User: The target is an acetyltransferase from Lactobacillus.

Target sequence: MKMEDAVQQLVAQNQRLLQNLNTERHCKCEINQLIGEIIGKKIPSSTEIRLPFYTDFGRNIKIGKNVFINSNVMLADEGGIVIEDGVKIGSNVQILSVDTVLSSKKVIIKKGAKIGSGSIIYPGVVIGRNAKILPGSIVKHSIEDNSICKE

Starting binder sequence: GRPITPREQRYLRIIEIALENARDTLEEYSRRPLDGFERRLFRSQQAIYRRFSAPKDEVLREVA

Modelled complex:
């Protein structure tokens, strides 16, 4: 099989998994398994992800233990997204690791950080340990440990 | 060699992400006992790693 065909099949597989995840009924076990297939690794049993859940590719996401991700979160992960232990992400959050097709920058959400609903996290941003991002914030710059972001 | 086209650059990036993802899972899962679902993921990641190693090398040779 040509390289192009193999890549296209892998991307299509991700899209089929996302479509199944978000359009069919699932018990908690099925949700965790489908997300594990999307990410390429079983998610910790202590981590909960509510639906709908969206990714660009899925295979550039790392999710720790005791994480909570509320509904309608988008992880644009081509540039890499790391979500460390104990992070809580509100509904309708967008985490963006890509600003163009040719440009990507890893996003790191450090241990215990809380991301308020409706917030947008820009490429290359590091959210510090136990930082609190207030709802509706547009975060274009890294946030220090234990700080509160209001915009 | 010729410049890598934007399409070829995207394909190489996707391959690199998939290989790194697979390698990461294979390394972790080789260190401990696995449940049935994890064994299935392990096999899937092995297949991805084997499948994509050669195409990446081939594209790089063509560009050089």
């Amino acid at each position: 099989m040509k390289m192009e065909d193999a890549v296209q099949q892998l991307v299509a597989q991700n899209q089929r998994l996302l479509q199944n995840l978000n359009t069919e009924r699932h018990c908690k076990c099925e949700i965790n398994q489908l997300i594990g297939e999307i990410i390429g690794k079983k998610i910790p049993s202590s981590t909960e992800i509510r639906l709908p859940f969206y990714t660009d590719f899925g295979r550039n996401i790392k999710i720790g233990k005791n994480v909570f991700i509320n509904s309608n979160v988008m992880l644009a992960d081509e540039g890499g997204i790391v979500i460390e232990d104990g992070v809580k992400i509100g509904s309708n959050v967008q985490i963006l690791s890509v600003d163009t097709v040719l440009s990507s920058k890893k996003v790191i959400i450090k241990k215990g950080a809380k991301i308020g609903s409706g917030s947008i996290i820009y490429p290359g941003v590091v959210i510090g340990r136990n930082a609190k991002i207030l709802p509706g914030s547009i975060v274009k710059h890294s946030i220090e440990d234990n700080s509160i972001c209001k915009e | 060699g010729r410049p890598i086209t934007p399409r070829e650059q995207r394909y190489l990036r996707i391959i690199e992400i998939a290989l790194e993802n697979a390698r990461d899972t294979l390394e972790e899962y080789s260190r401990r006992p696995l449940d049935g679902f994890e064994r299935r993921l392990f096999r899937s990641q092995q297949a991805i790693y084997r499948r994509f190693s050669a195409p990446k090398d081939e594209v790089l040779r063509e560009v050089a």

All structures and binding outcomes here are computed rather than measured.

What's the likely effect of two binder replacements, F to E at position 37 and V to F at position 59?

Model: Likely a gain in predicted binding. In the binder's second helix, E37 still lies against target Q33 and K42 but leaves target G36 and E37, while F59 puts a larger hydrophobic group on target M3. Either could be responsible. Both are carried forward, making this variant the running best.

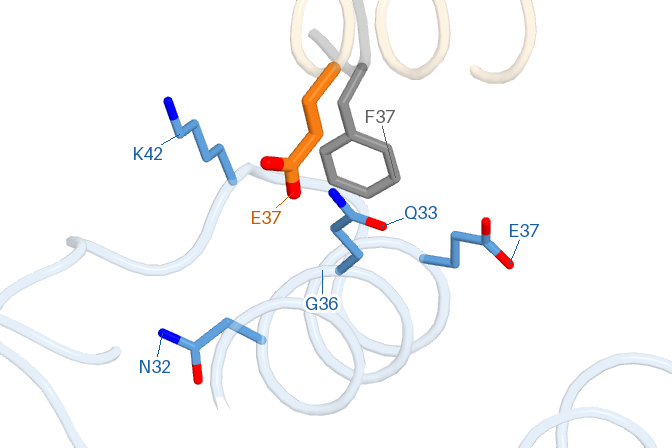
F to E at position 37 near target Q33, G36, E37 and K42, with the old side chain gray, the new one orange and target residues blue. These views use one predicted model apiece and draw its polar contacts as dashes; the text follows the consensus of the predictions, so the two can differ.

User: Imagine the running best with R to K at position 13 and D to E at position 24. How would affinity compare?

Model: Predicted affinity is comparable. In the first helix, position 13 trades a salt bridge with target E78 for a hydrogen bond to S104, and the longer E24 reaches target K41. Binder E28 loses its own bridge to that lysine, so the changes may cancel. Neither is kept.

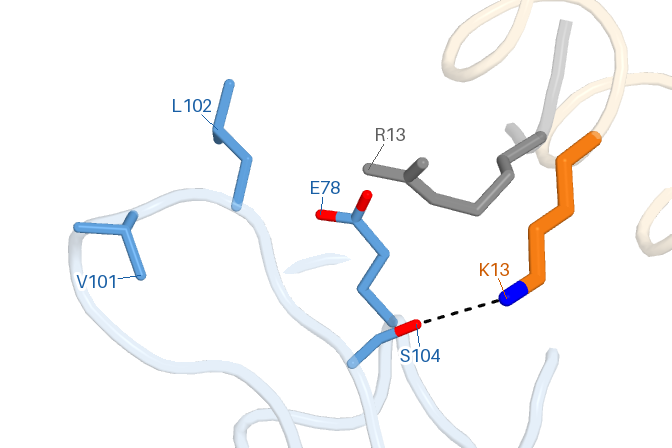
R to K at position 13, with target E78 and S104.

User: Tell me if Y to L at position 11 with F to R at position 52 compromises binding.

Model: No, predicted binding is intact. L11, in the first helix, keeps target E4 and V7 but loses M3. R52, in the second, retains the phenylalanine's packing on target A6 and L10 and adds hydrogen bonds to Q9 and the A6 backbone, perhaps compensating. The running best stands.

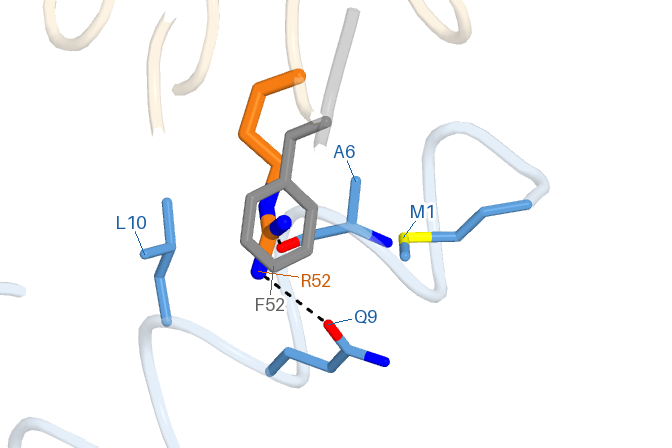
F to R at position 52, with target A6, Q9 and L10.

User: Is I to R at position 17 with Q to Y at position 45 expected to enhance or reduce affinity?

Model: It is expected to reduce it. Position 17, in the first helix, abandons target F57, R59 and N60 for hydrogen bonds to S104 and the G79 backbone. Across the binder, Y45 keeps target G40 but loses glutamine's hydrogen bond to R59. Either loss could matter, and both replacements are dropped.

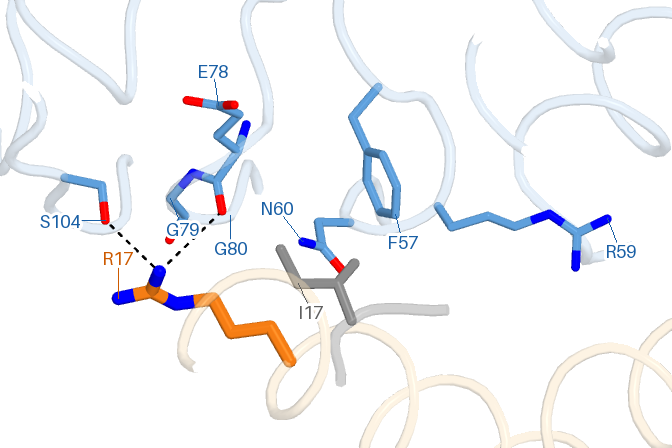
I to R at position 17, with target F57, R59, N60, G79 and S104.

User: What's the likely effect of E to A at position 38 with P to F at position 55?

Model: Likely a large loss in computed binding. In the second helix, A38 no longer reaches target K42. F55 adds target K2 and M3 to proline's contacts with M1 and A6, but its bulk may crowd the start of that target helix. The two effects can't be separated, and neither replacement stays.

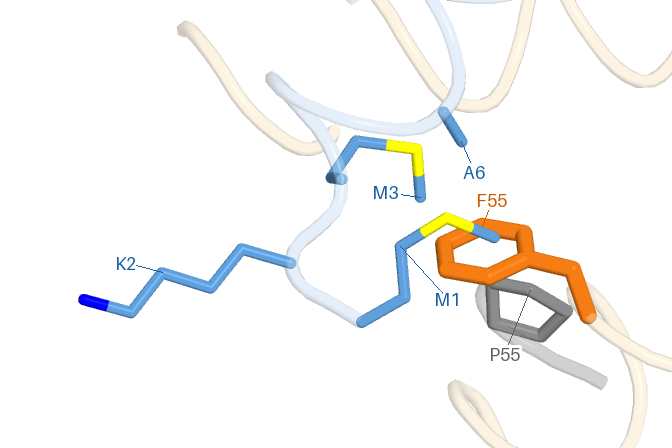
P to F at position 55, with target M1, K2, M3 and A6.

User: Suppose a variant differs from the running best only by I to T at position 48. How would affinity compare?

Model: Predicted affinity is higher. This second-helix position goes from resting against target R59 to hydrogen bonding with it, so a hydroxyl probably suits the charged neighbor better. Binder Y11 also gains hydrogen bonds to target E4 and Q8. T48 joins the running best.

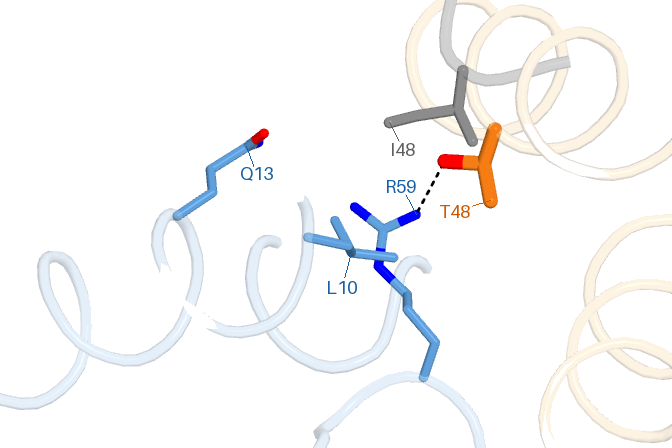
I to T at position 48, with target L10, Q13 and R59.

User: Does R to K at position 7 with R to M at position 51 compromise binding?

Model: No, it holds in the prediction. K7, early in the first helix, preserves the salt bridge to target E4. M51, in the second, exchanges target A6 and a hydrogen bond to Q9 for hydrophobic contact with L10, apparently an even trade. Neither is adopted.

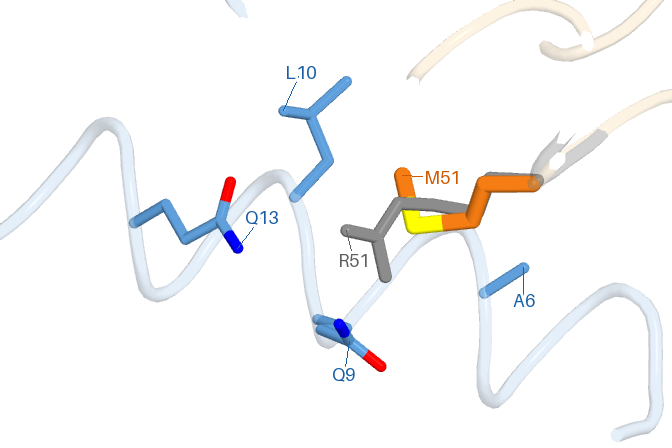
R to M at position 51, with target A6, Q9 and L10.

User: Should T to V at position 25 enhance or reduce affinity?

Model: A reduction is expected. Both side chains sit in the first helix against target K41, so direct contacts don't explain it. Threonine's hydroxyl may suit this polar spot; elsewhere, the binder loses a hydrogen bond to target E4 and a salt bridge to target E37. T25 stays.

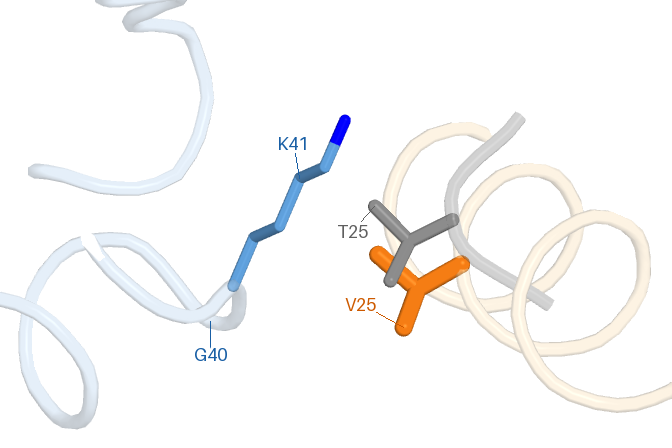
T to V at position 25, with target G40 and K41.

User: What's the likely effect of Y to N at position 11 with R to K at position 40?

Model: Binding is predicted to weaken. N11 touches target M3 and V7 but lacks tyrosine's hydrogen bonds to E4 and Q8, while second-helix K40 preserves the salt bridge to target E37. Since leucine was tolerated at 11, lost hydrophobic bulk is a plausible cause, though not an isolated one. Both are discarded.

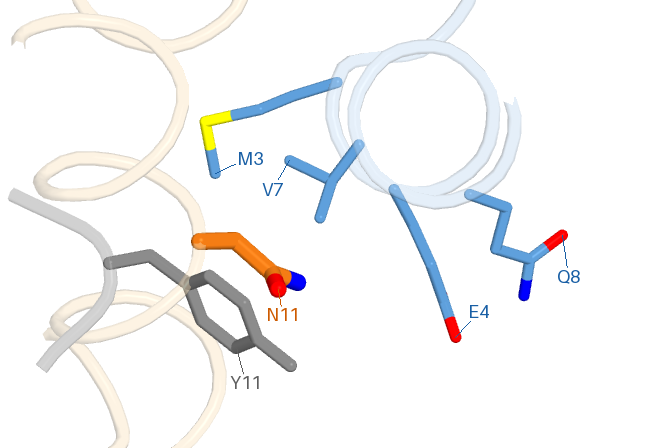
Y to N at position 11, with target M3, E4, V7 and Q8.

User: Imagine the running best with E to D at position 8 and P to A at position 55. How would affinity compare?

Model: Modelled affinity is higher. Position 8, in the first helix, only grazes target M3 either way. A55 keeps M3 and releases M1, which binder R51 picks up. Alanine is small and favors helices, which fits the suspected crowding by phenylalanine, but D8 may contribute too. Both enter the running best.

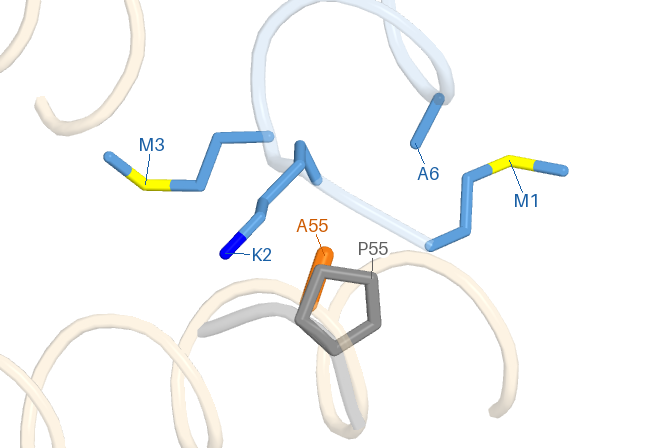
P to A at position 55, with target M1 and M3.

User: Tell me if E to M at position 38 with F to L at position 52 compromises binding.

Model: No, computed binding is about the same. M38 lies along target K42 as glutamate did, suggesting length matters more than charge there. The smaller L52 holds target A6 and L10 but loses V7 and F57. Neither is retained.

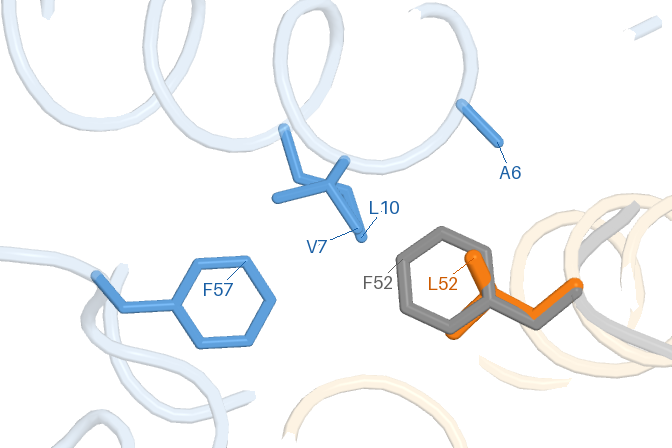
F to L at position 52, with target A6, V7, L10 and F57.

User: Is I to L at position 15 with D to E at position 24 expected to enhance or reduce affinity?

Model: It is expected to do neither. In the first helix, L15 keeps target M3 but loses V7, and either acid at 24 pairs with target K62. The chemistry is conserved, and the running best is unchanged.

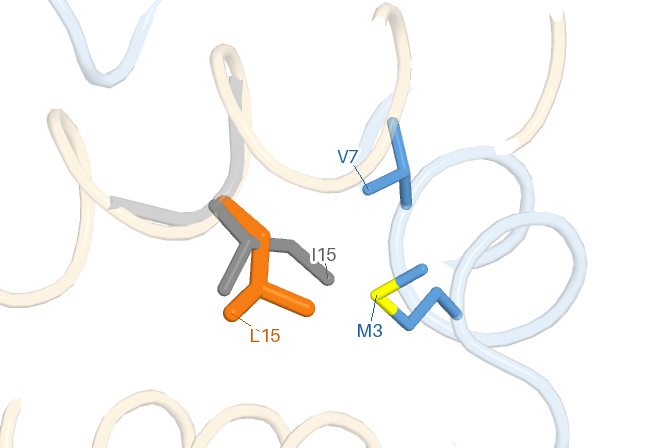
I to L at position 15, with target M3 and V7.

User: What's the likely effect of L to F at position 12 with K to M at position 56?

Model: Likely no real change in the prediction. First-helix F12 covers target M3 as leucine did, and second-helix position 56 hardly reaches it with either side chain. Extra hydrophobicity finds no new partner, and neither is kept.

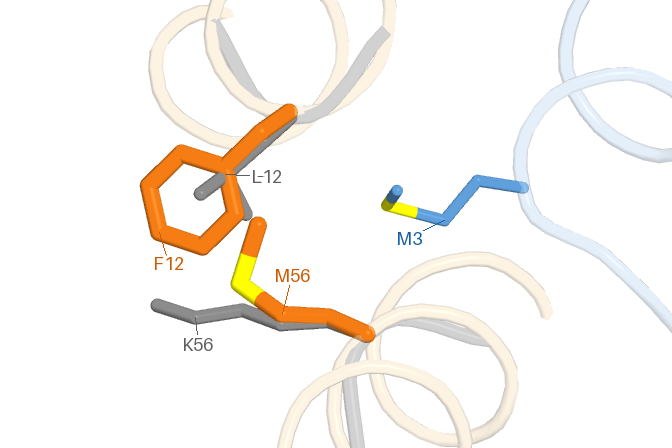
L to F at position 12 and K to M at position 56, with target M3.

User: Picture the running best with I to L at position 15 and S to E at position 44. How would affinity compare?

Model: It is predicted to be roughly unchanged. L15 again loses target V7. In the second helix, E44 gives up serine's hydrogen bond to target R59 and forms no salt bridge despite the opposite charge. Both are set aside.

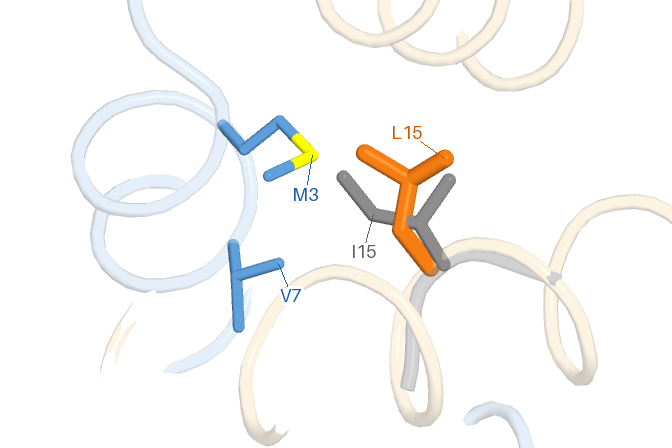
I to L at position 15, with target M3 and V7.

User: Does E to Q at position 37 with R to T at position 51 compromise binding?

Model: No, modelled binding is intact. Binder Q37 leaves target K42 and hydrogen bonds to target E37 and the Q33 backbone. The shorter T51 largely withdraws from target M1 and A6. These may offset each other, and neither is adopted.

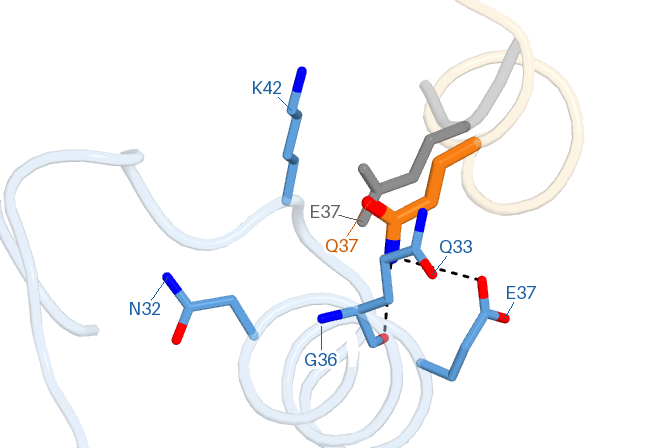
E to Q at position 37, with target Q33, E37 and K42.

User: Should P to V at position 6 with E to Q at position 37 enhance or reduce affinity?

Model: No real shift is expected. At the start of the first helix, P6 only brushes target L102, and V6 has no lasting contact. Q37 makes the same hydrogen bonds as before, so a charge at 37 seems optional. The running best stands.

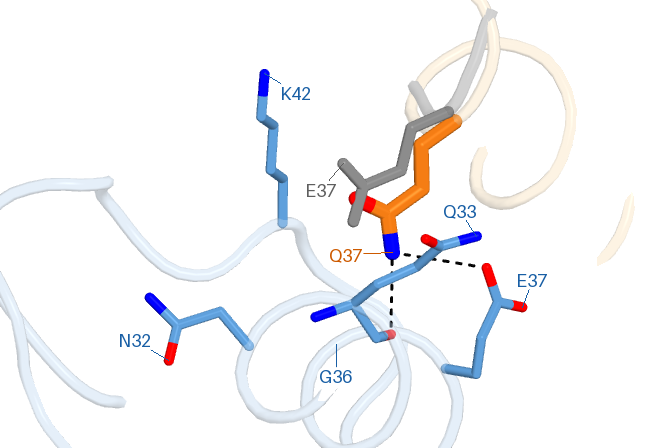
E to Q at position 37, with target Q33, E37 and K42.

User: What's the likely effect of L to Q at position 12?

Model: Likely little change in modelled binding. Glutamine rests on target M3 as leucine and phenylalanine do, suggesting this position is exposed enough to accept a polar group. L12 stays.

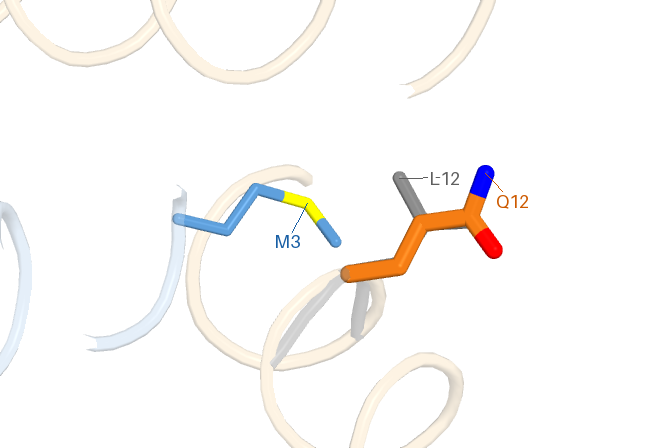
L to Q at position 12, with target M3.

User: Imagine a variant differing only by I to L at position 14. How would affinity compare?

Model: Predicted affinity is comparable. In the first helix, leucine preserves the packing on target V7, F57 and E78 and the backbone hydrogen bond to N60, so either branching pattern seems to fit. I14 stays.

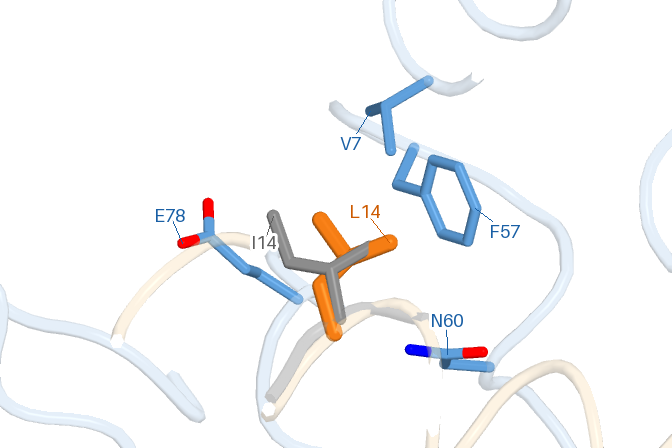
I to L at position 14, with target V7, F57, N60 and E78.

User: Which design is best overall, and what does this target want?

Model: The best carries D8, E37, T48, A55 and F59, and is predicted to bind far better than the starting binder.

Final sequence: GRPITPRDQRYLRIIEIALENARDTLEEYSRRPLDGEERRLFRSQQATYRRFSAAKDEFLREVA

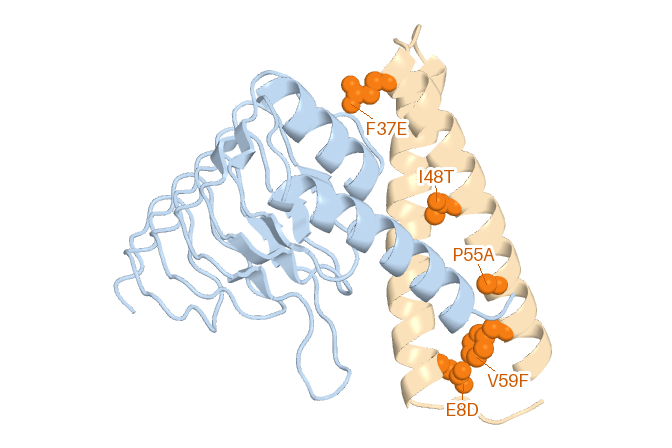
The final complex, with the target pale blue, the binder pale orange and side chains that differ from the start as orange spheres.

The predictions favor hydrophobic side chains at binder positions 11, 14, 15, 52 and 59, covering target M3, A6, V7, L10 and F57, although 52 also accepts arginine's long chain. They favor a small residue at 55, isoleucine at 17, and polar groups around target R59, notably T48 and Q45. Threonine is preferred to valine at 25, and a long side chain at 38 lies along target K42. Around the edge, binder R7, R10, D24, E28 and D35 pair with target E4, E78, K62, K41 and K42, respectively.

They disfavor V25 on its own, and the pairs R17 with Y45, N11 with K40 and, most strongly, A38 with F55.